# Design review: a minibinder against a surface-adhesin protein E-like domain

Target, from a Nitrosomonadales surface-adhesin protein E-like domain-containing protein: MRKLLVTLILFVANSNAMAKWVEVDTSNRVGLTAYADTTTITKSDNKVEMWVLYDYKTIRTNARKPYMSIRGQWRYDCKEKKEQPIYEILLSENMGRGEVVGKTIYDESVKWLPVLPESVGMVYWRLACGK

Starting binder, 94 residues: DLDDLMEEFYDMVEDDDSDLDEIIDLMNKIIDEMAEELNEENEDGGESSEEMKEQFEDAVEEFKENGKKMSGEKMANMLQLFKMILFNHNRPLD

Predicted complex (target, then binder):
């Protein structure tokens, strides 16, 4: 796990430099821009995985450590319209750059959450599921 | 405010002397604030906040059974997930 975790961190950092971020939504009210990298879509049965990026206009904190962006990997259920997180990586600079501030690896047993209609999550679900 | 509450939660989970009931009270407060803000941002947020509360209740039961060291990490991860859902995925389009 420690060796795999370090490898994942390095892989994600390199992938960000090569990522093709497509803007999904921008909210001045929340102060963030959401992106997806559709080149990272992998499909198995009715489940799809995809990397996304959340980029903030103002500094955020986690456990007293500042961050400006989040890279996330999500799994989507294309039948039930649900989502489940896989990985979350907080980065100190915008657009997934800088130092890793925090990382969460989610267990596959984490319950799936509904994708709300007319939401940013629904846009992500449609991109991932080709709908 | 929400970030401050989550930092307090992280501190309490790491403290071996912290009171379990106080940790649970803080967890409930955090979830209530997240659900309230989610409902303000999206009219359909009620369904999502209901699912969050259900998962939270399941996690509290696991927390009581397994002790705060192991279950505290799971709770912190769940709160971070709910924060991600609240601020990113459940935002209305516009």
């Amino acid at each position: 796990m420690r060796k795999l975790l370090v490898t994942l961190i390095l892989f994600v950092a390199n992938s960000n430099a090569m990522a093709k971020w497509v803007e999904v939504d921008t909210s001045n009210r929340v102060g963030l821009t959401a992106y997806a990298d559709t080149t990272t879509i992998t499909k198995s049965d009715n489940k799809v995985e995809m990397w996304v990026l959340y980029d903030y206009k103002t500094i955020r904190t986690n456990a007293r450590k500042p961050y400006m962006s989040i890279r996330g990997q999500w799994r989507y259920d294309c039948k039930e319209k649900k989502e489940q997180p896989i990985y979350e990586i907080l980065l100190s600079e915008n657009m997934g750059r800088g130092e890793v501030v925090g990382k969460t690896i989610y267990d596959e047993s984490v319950k799936w959450l509904p994708v709300l209609p007319e939401s940013v999550g629904m846009v992500y679900w449609r991109l991932a599921c080709g709908k | 405010d929400l970030d401050d509450l989550m930092e307090e939660f992280y501190d309490m989970v790491e403290d071996d002397d912290s009171d379990l009931d106080e940790i649970i009270d803080l967890m409930n407060k955090i979830i209530d604030e997240m659900a309230e803000e989610l409902n303000e941002e999206n009219e359909d947020g009620g369904e999502s906040s209901e699912e969050m509360k259900e998962q939270f209740e399941d996690a509290v039961e696991e927390f009581k059974e397994n002790g705060k060291k192991m279950s505290g990490e799971k709770m912190a991860n769940m709160l971070q997930l709910f924060k991600m859902i609240l601020f990113n995925h459940n935002r209305p389009l516009d």

The site centred on target strands carrying Y54, W74 and E83, bordered by a loop containing L113 and a helix beginning at V120. The binder's fourth helix lay across this surface, and its tail reached target D25 and E118. Its first helix met the target around R64, and its third ran alongside target K111 and P114.

All structures here, and all gains, losses and ties in binding, were computed rather than measured. Each variant was made from, and compared with, the best design so far, called the reference.

## 1. Position 89

Changing H to F at position 89 was predicted to make binding far worse. This fourth-helix histidine had hydrogen-bonded to target Y54 and E83 while resting against W74 and Y124. The variant could not be placed reliably, perhaps because a phenyl ring cannot form those bonds.

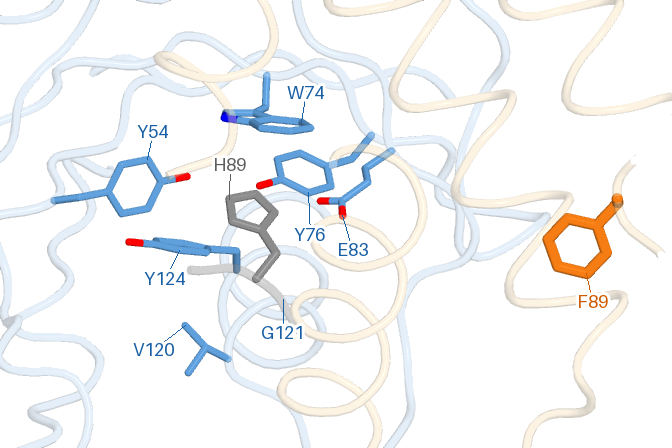
H (gray) to F (orange) at position 89, laid onto the reference pose, with target residues including Y54, W74 and E83 in blue. In every panel, a dashed line is a polar contact in that particular model; the text follows the consensus of the predictions, so the two can differ.

## 2. Positions 10 and 93

Y to H at position 10, paired with L to A at position 93, gave far worse predicted binding. Binder Y10, in the first helix, had hydrogen-bonded to target N62, and the tail's L93 had covered target V120 and V123. No trustworthy pose emerged, and neither change could be blamed alone.

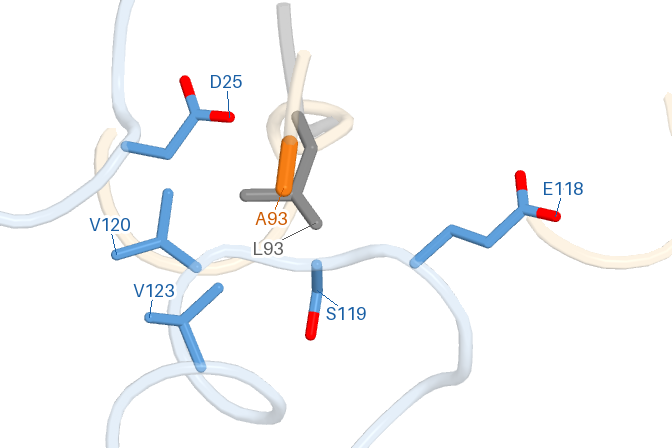
L to A at position 93, near target E118, V120 and V123.

## 3. Positions 7 and 85

With E to N at position 7 and I to M at position 85, the design was predicted to bind better and became the reference. Binder N7 kept the first helix's hydrogen bonds to the target backbone at A63 and R64, and also bonded to T61. In the fourth helix, methionine retained target W74 and L113 and reached E83. Either change could have supplied the gain.

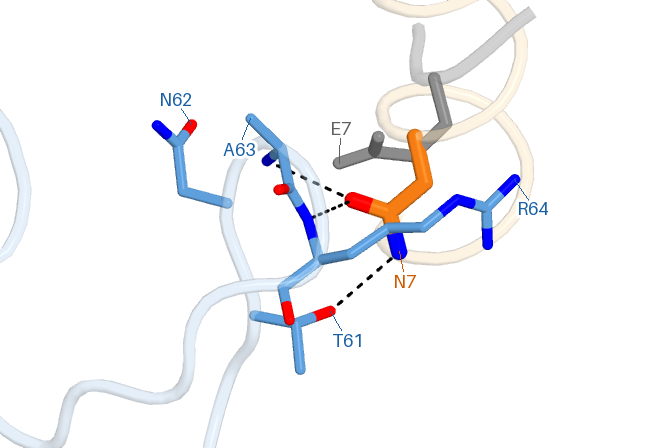
E to N at position 7, beside target T61 through R64.

## 4. Position 81

L to Y at position 81 brought better predicted binding and was carried forward. Leucine, in the fourth helix, had sat among target W74, P85, Y106 and L113. Tyrosine kept those neighbours, reached V110 and hydrogen-bonded to the target backbone at E83, K111 and L113. A ring tipped with a hydroxyl apparently suited this hydrophobic pocket with accessible backbone groups.

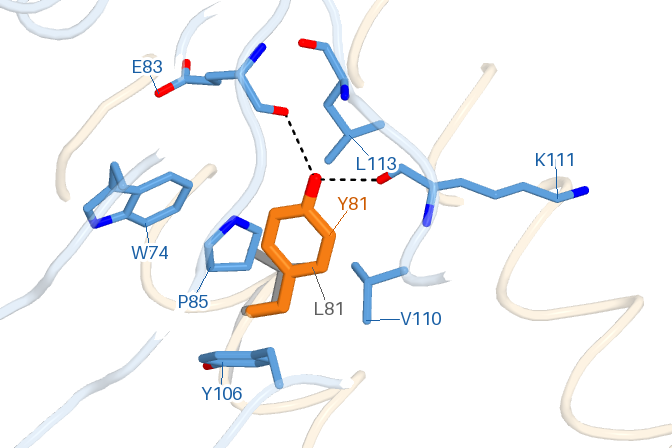
L to Y at position 81, among target W74, P85, Y106 and L113.

## 5. Position 93

The variant with L to P at position 93 was predicted to bind far worse. Leucine had formed a main-chain hydrogen bond with target E118 and lain against V120 and V123. Proline lacks an amide hydrogen and, like the earlier alanine, has less reach. Either could have mattered, but there was no dependable pose to check.

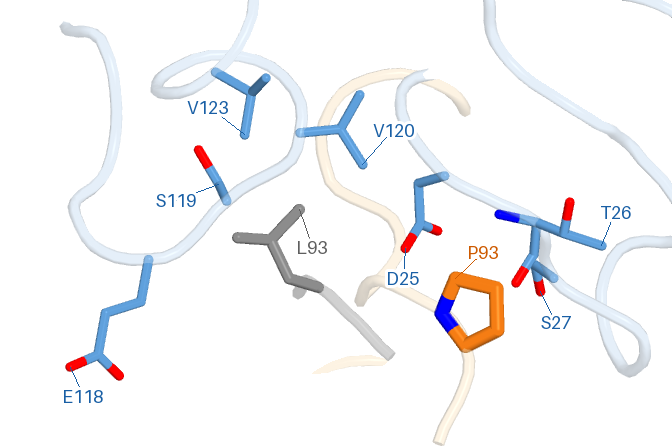
L to P at position 93, laid onto the reference pose near target E118, V120 and V123.

## 6. Position 80

Predicted binding was about the same after Q to K at position 80, so the reference stood. This fourth-helix residue exchanged a hydrogen bond with target E88 for one with T104, suggesting that either long polar side chain could find a partner.

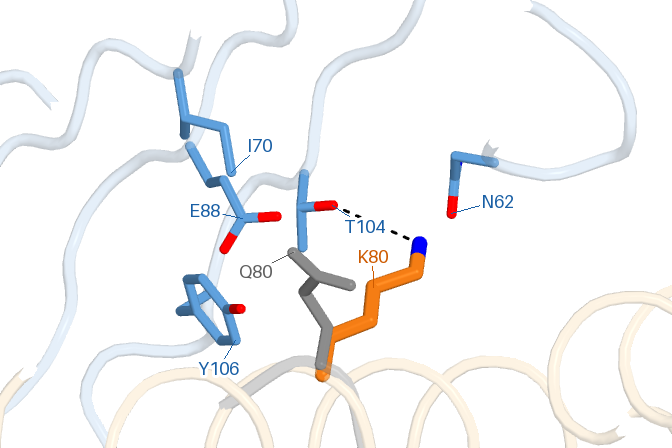
Q to K at position 80, near target E88 and T104.

## 7. Position 85

M to W at position 85 left the design predicted to bind far worse. Tryptophan hydrogen-bonded to target E83 and the P114 backbone but gave up methionine's contact with W74. The binder's third helix also lost packing against target P114 and L116, possibly displaced by the bulky ring.

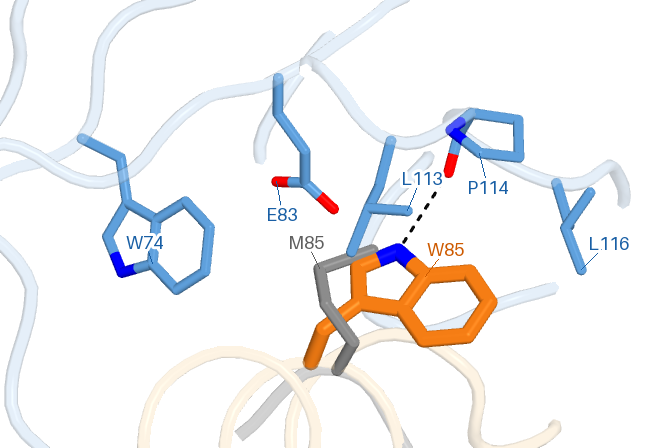
M to W at position 85, with target W74, E83, L113 and P114.

## 8. Position 85

For M to R at position 85, predicted binding was far worse. Arginine formed a salt bridge with target E83 and bonded to the P114 backbone, yet it too lost W74. Pairing charges probably did not repay the cost of burying them in place of nonpolar packing.

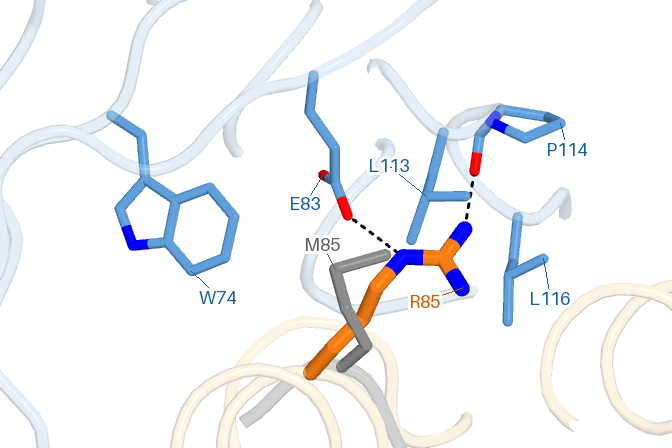
M to R at position 85, with target W74, E83, L113 and P114.

## 9. Position 91

The design carrying R to W at position 91 was predicted to bind worse. In the binder's tail, arginine had made a salt bridge with target D25 and touched S27, V30 and V120. Tryptophan kept the main-chain bond to V120 but leaned on target R29 instead. The missing charge pair was a likely cause.

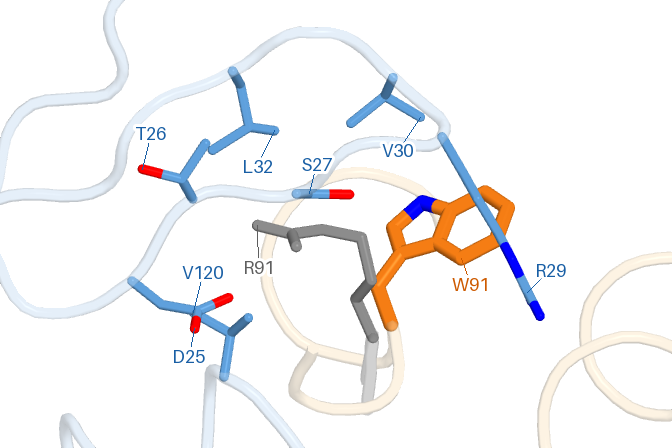
R to W at position 91, near target D25, R29 and V120.

## 10. Position 91

R to F at position 91 made predicted binding far worse. The ring lay against target L32 and V120, but both the D25 salt bridge and the main-chain bond to V120 disappeared. Losing the latter may explain why it fared worse than tryptophan.

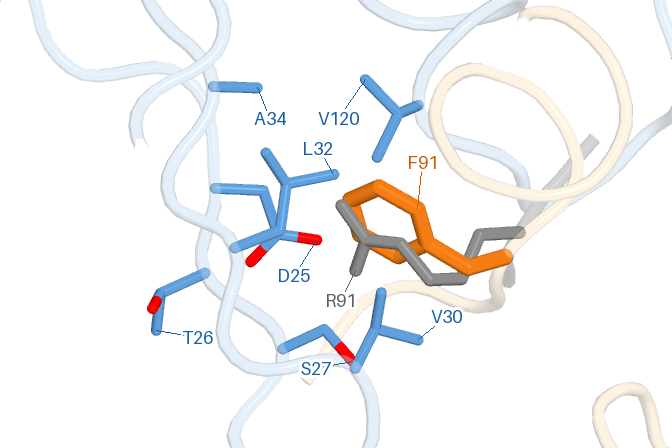
R to F at position 91, near target D25, L32 and V120.

## 11. Positions 11 and 55

Together, D to E at position 11 and Q to D at position 55 yielded worse predicted binding. Binder E11 preserved the salt bridge with target R64, although its first-helix neighbours lost hydrogen bonds to target N62 and R64. In the third helix, the shorter D55 only grazed target K111, where glutamine had rested. The two effects could not be separated.

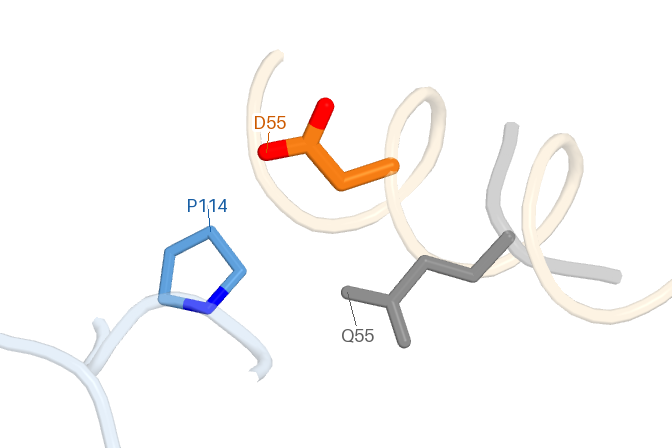
Q to D at position 55, near target P114, with the old binder laid onto the new pose.

## 12. Position 47

After E to V at position 47, the design was predicted to bind worse. Glutamate had rested on target P114, whereas valine found no lasting partner, and binder S48 and E51 lost packing along the same loop. Valine's short, branched side chain may have unsettled this part of the third helix.

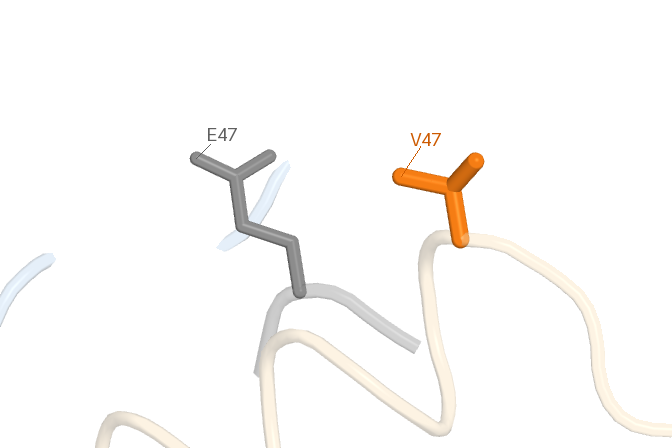
E to V at position 47, with the old binder laid onto the new pose and no target residue close enough to draw.

## 13. Position 81

Y to N at position 81 was predicted to worsen binding. Asparagine still touched target P85 and Y106 but lost W74, V110, L113 and the hydrogen bonds to the target backbone. As with leucine, it seemed too short to reach everything tyrosine did.

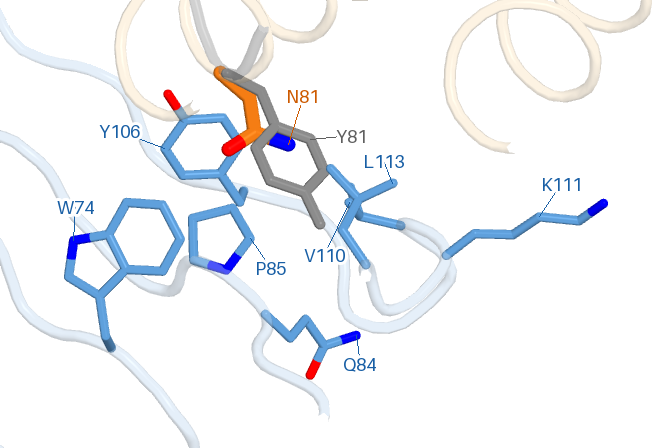
Y to N at position 81, among target W74, P85, Y106 and L113.

## 14. Position 84

Changing M to F at position 84 gave a design predicted to bind far worse. Phenylalanine kept this fourth-helix residue's contacts with target Y54, I70 and W74 and added E88, while other contacts came and went elsewhere. These differences did not explain so large a drop.

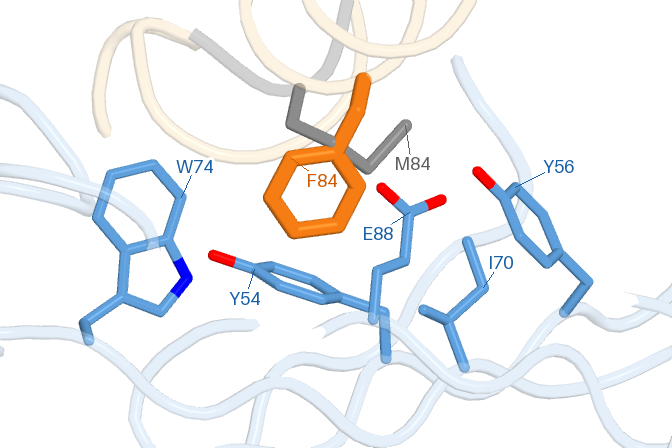
M to F at position 84, with target Y54, I70, W74 and E88.

## 15. Position 91

With R to T at position 91, modelled binding was worse. Threonine held the main-chain bond to target V120 but lost D25, S27 and V30. Like both aromatic replacements, it lacked the salt bridge, pointing to the value of arginine's charge and reach.

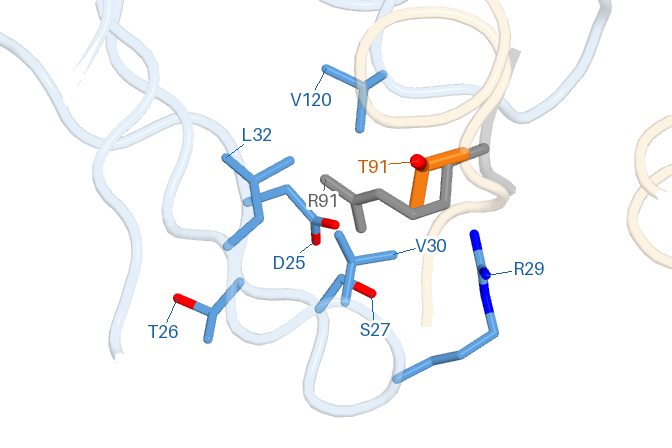
R to T at position 91, near target D25, S27 and V120.

## 16. Positions 7 and 45

A variant combining N to D at position 7 with G to D at position 45 was predicted to bind worse. Binder D7 lost hydrogen bonds to target T61 and the R64 backbone, plausibly because aspartate's side chain cannot donate them. In a binder loop, G45 had brushed target L116, and D45 made no consistent contact. Neither change was tested alone.

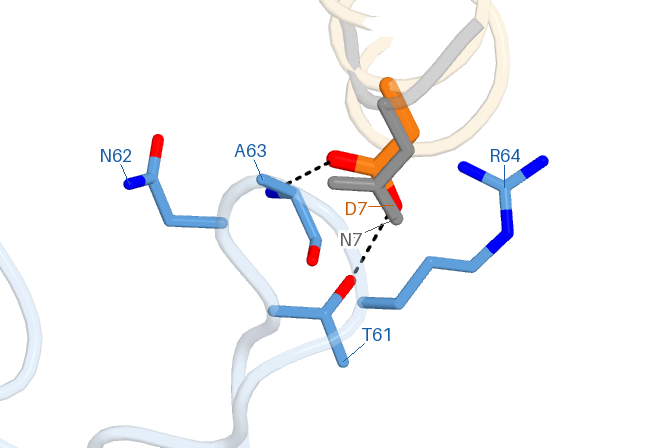
N to D at position 7, beside target T61 through R64.

## 17. Position 85

M to H at position 85 led to worse predicted binding. Histidine hydrogen-bonded to target E83 and kept L113 but lost W74. As with tryptophan and arginine, a polar link to E83 appeared a poor trade for that packing.

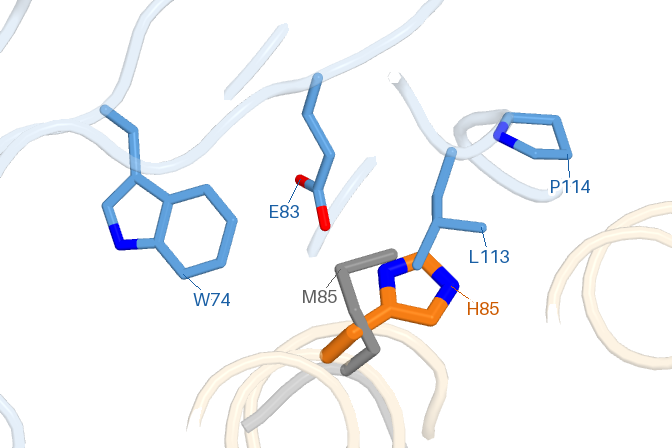
M to H at position 85, with target W74, E83 and L113.

## 18. Position 88

The variant with N to V at position 88 was predicted to bind better and became the reference. Asparagine, late in the fourth helix, had touched target Y54. Valine kept that contact and added L32, while binder F87 met target V30. A small nonpolar side chain probably matched this hydrophobic patch better than an amide.

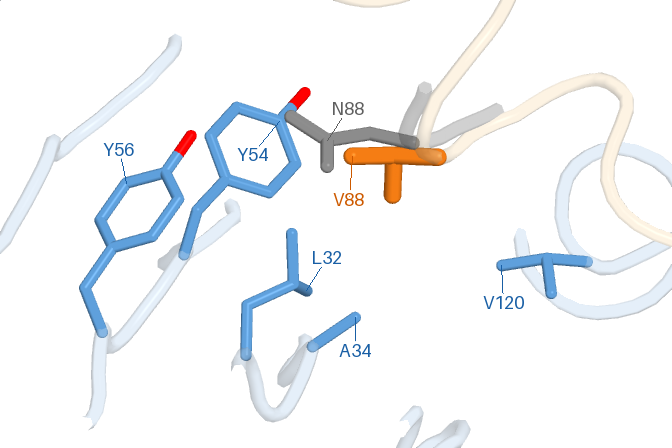
N to V at position 88, near target L32, Y54 and Y56.

## The final design

The best design overall came from variant 18: DLDDLMNEFYDMVEDDDSDLDEIIDLMNKIIDEMAEELNEENEDGGESSEEMKEQFEDAVEEFKENGKKMSGEKMANMLQYFKMMLFVHNRPLD

It carried E to N at position 7, L to Y at position 81, I to M at position 85 and N to V at position 88. It was predicted to bind far better than the start, with a confidently modelled interface.

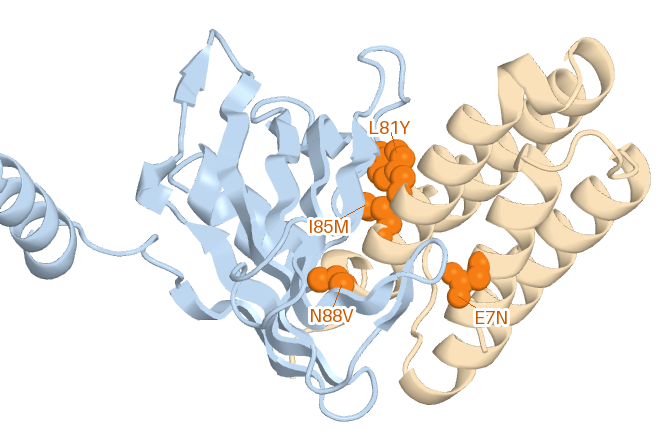
The final complex, with the target pale blue, the binder pale orange and side chains that differ from the start as orange spheres.

## What this target wants

The predictions favored a closely fitted fourth helix. Binder Y81 combined pocket packing with bonds to the target backbone, V88 covered target L32 and Y54, and H89 offered a polar ring to target Y54 and E83. Flexible, nonpolar methionine suited positions 84 and 85, although its advantage over isoleucine at 85 was never isolated. In the tail, they favored R91 opposite target D25 and L93 against target V120 and V123. At the edges, binder N7 was favored only in paired comparisons, E47 outdid valine, and position 80 accepted glutamine or lysine.

The predictions argued against phenylalanine at 84 or 89, a short polar residue at 81, an uncharged residue at 91 and proline at 93. At binder position 85, they consistently disfavored side chains that gained a polar bond to target E83 while giving up contact with W74.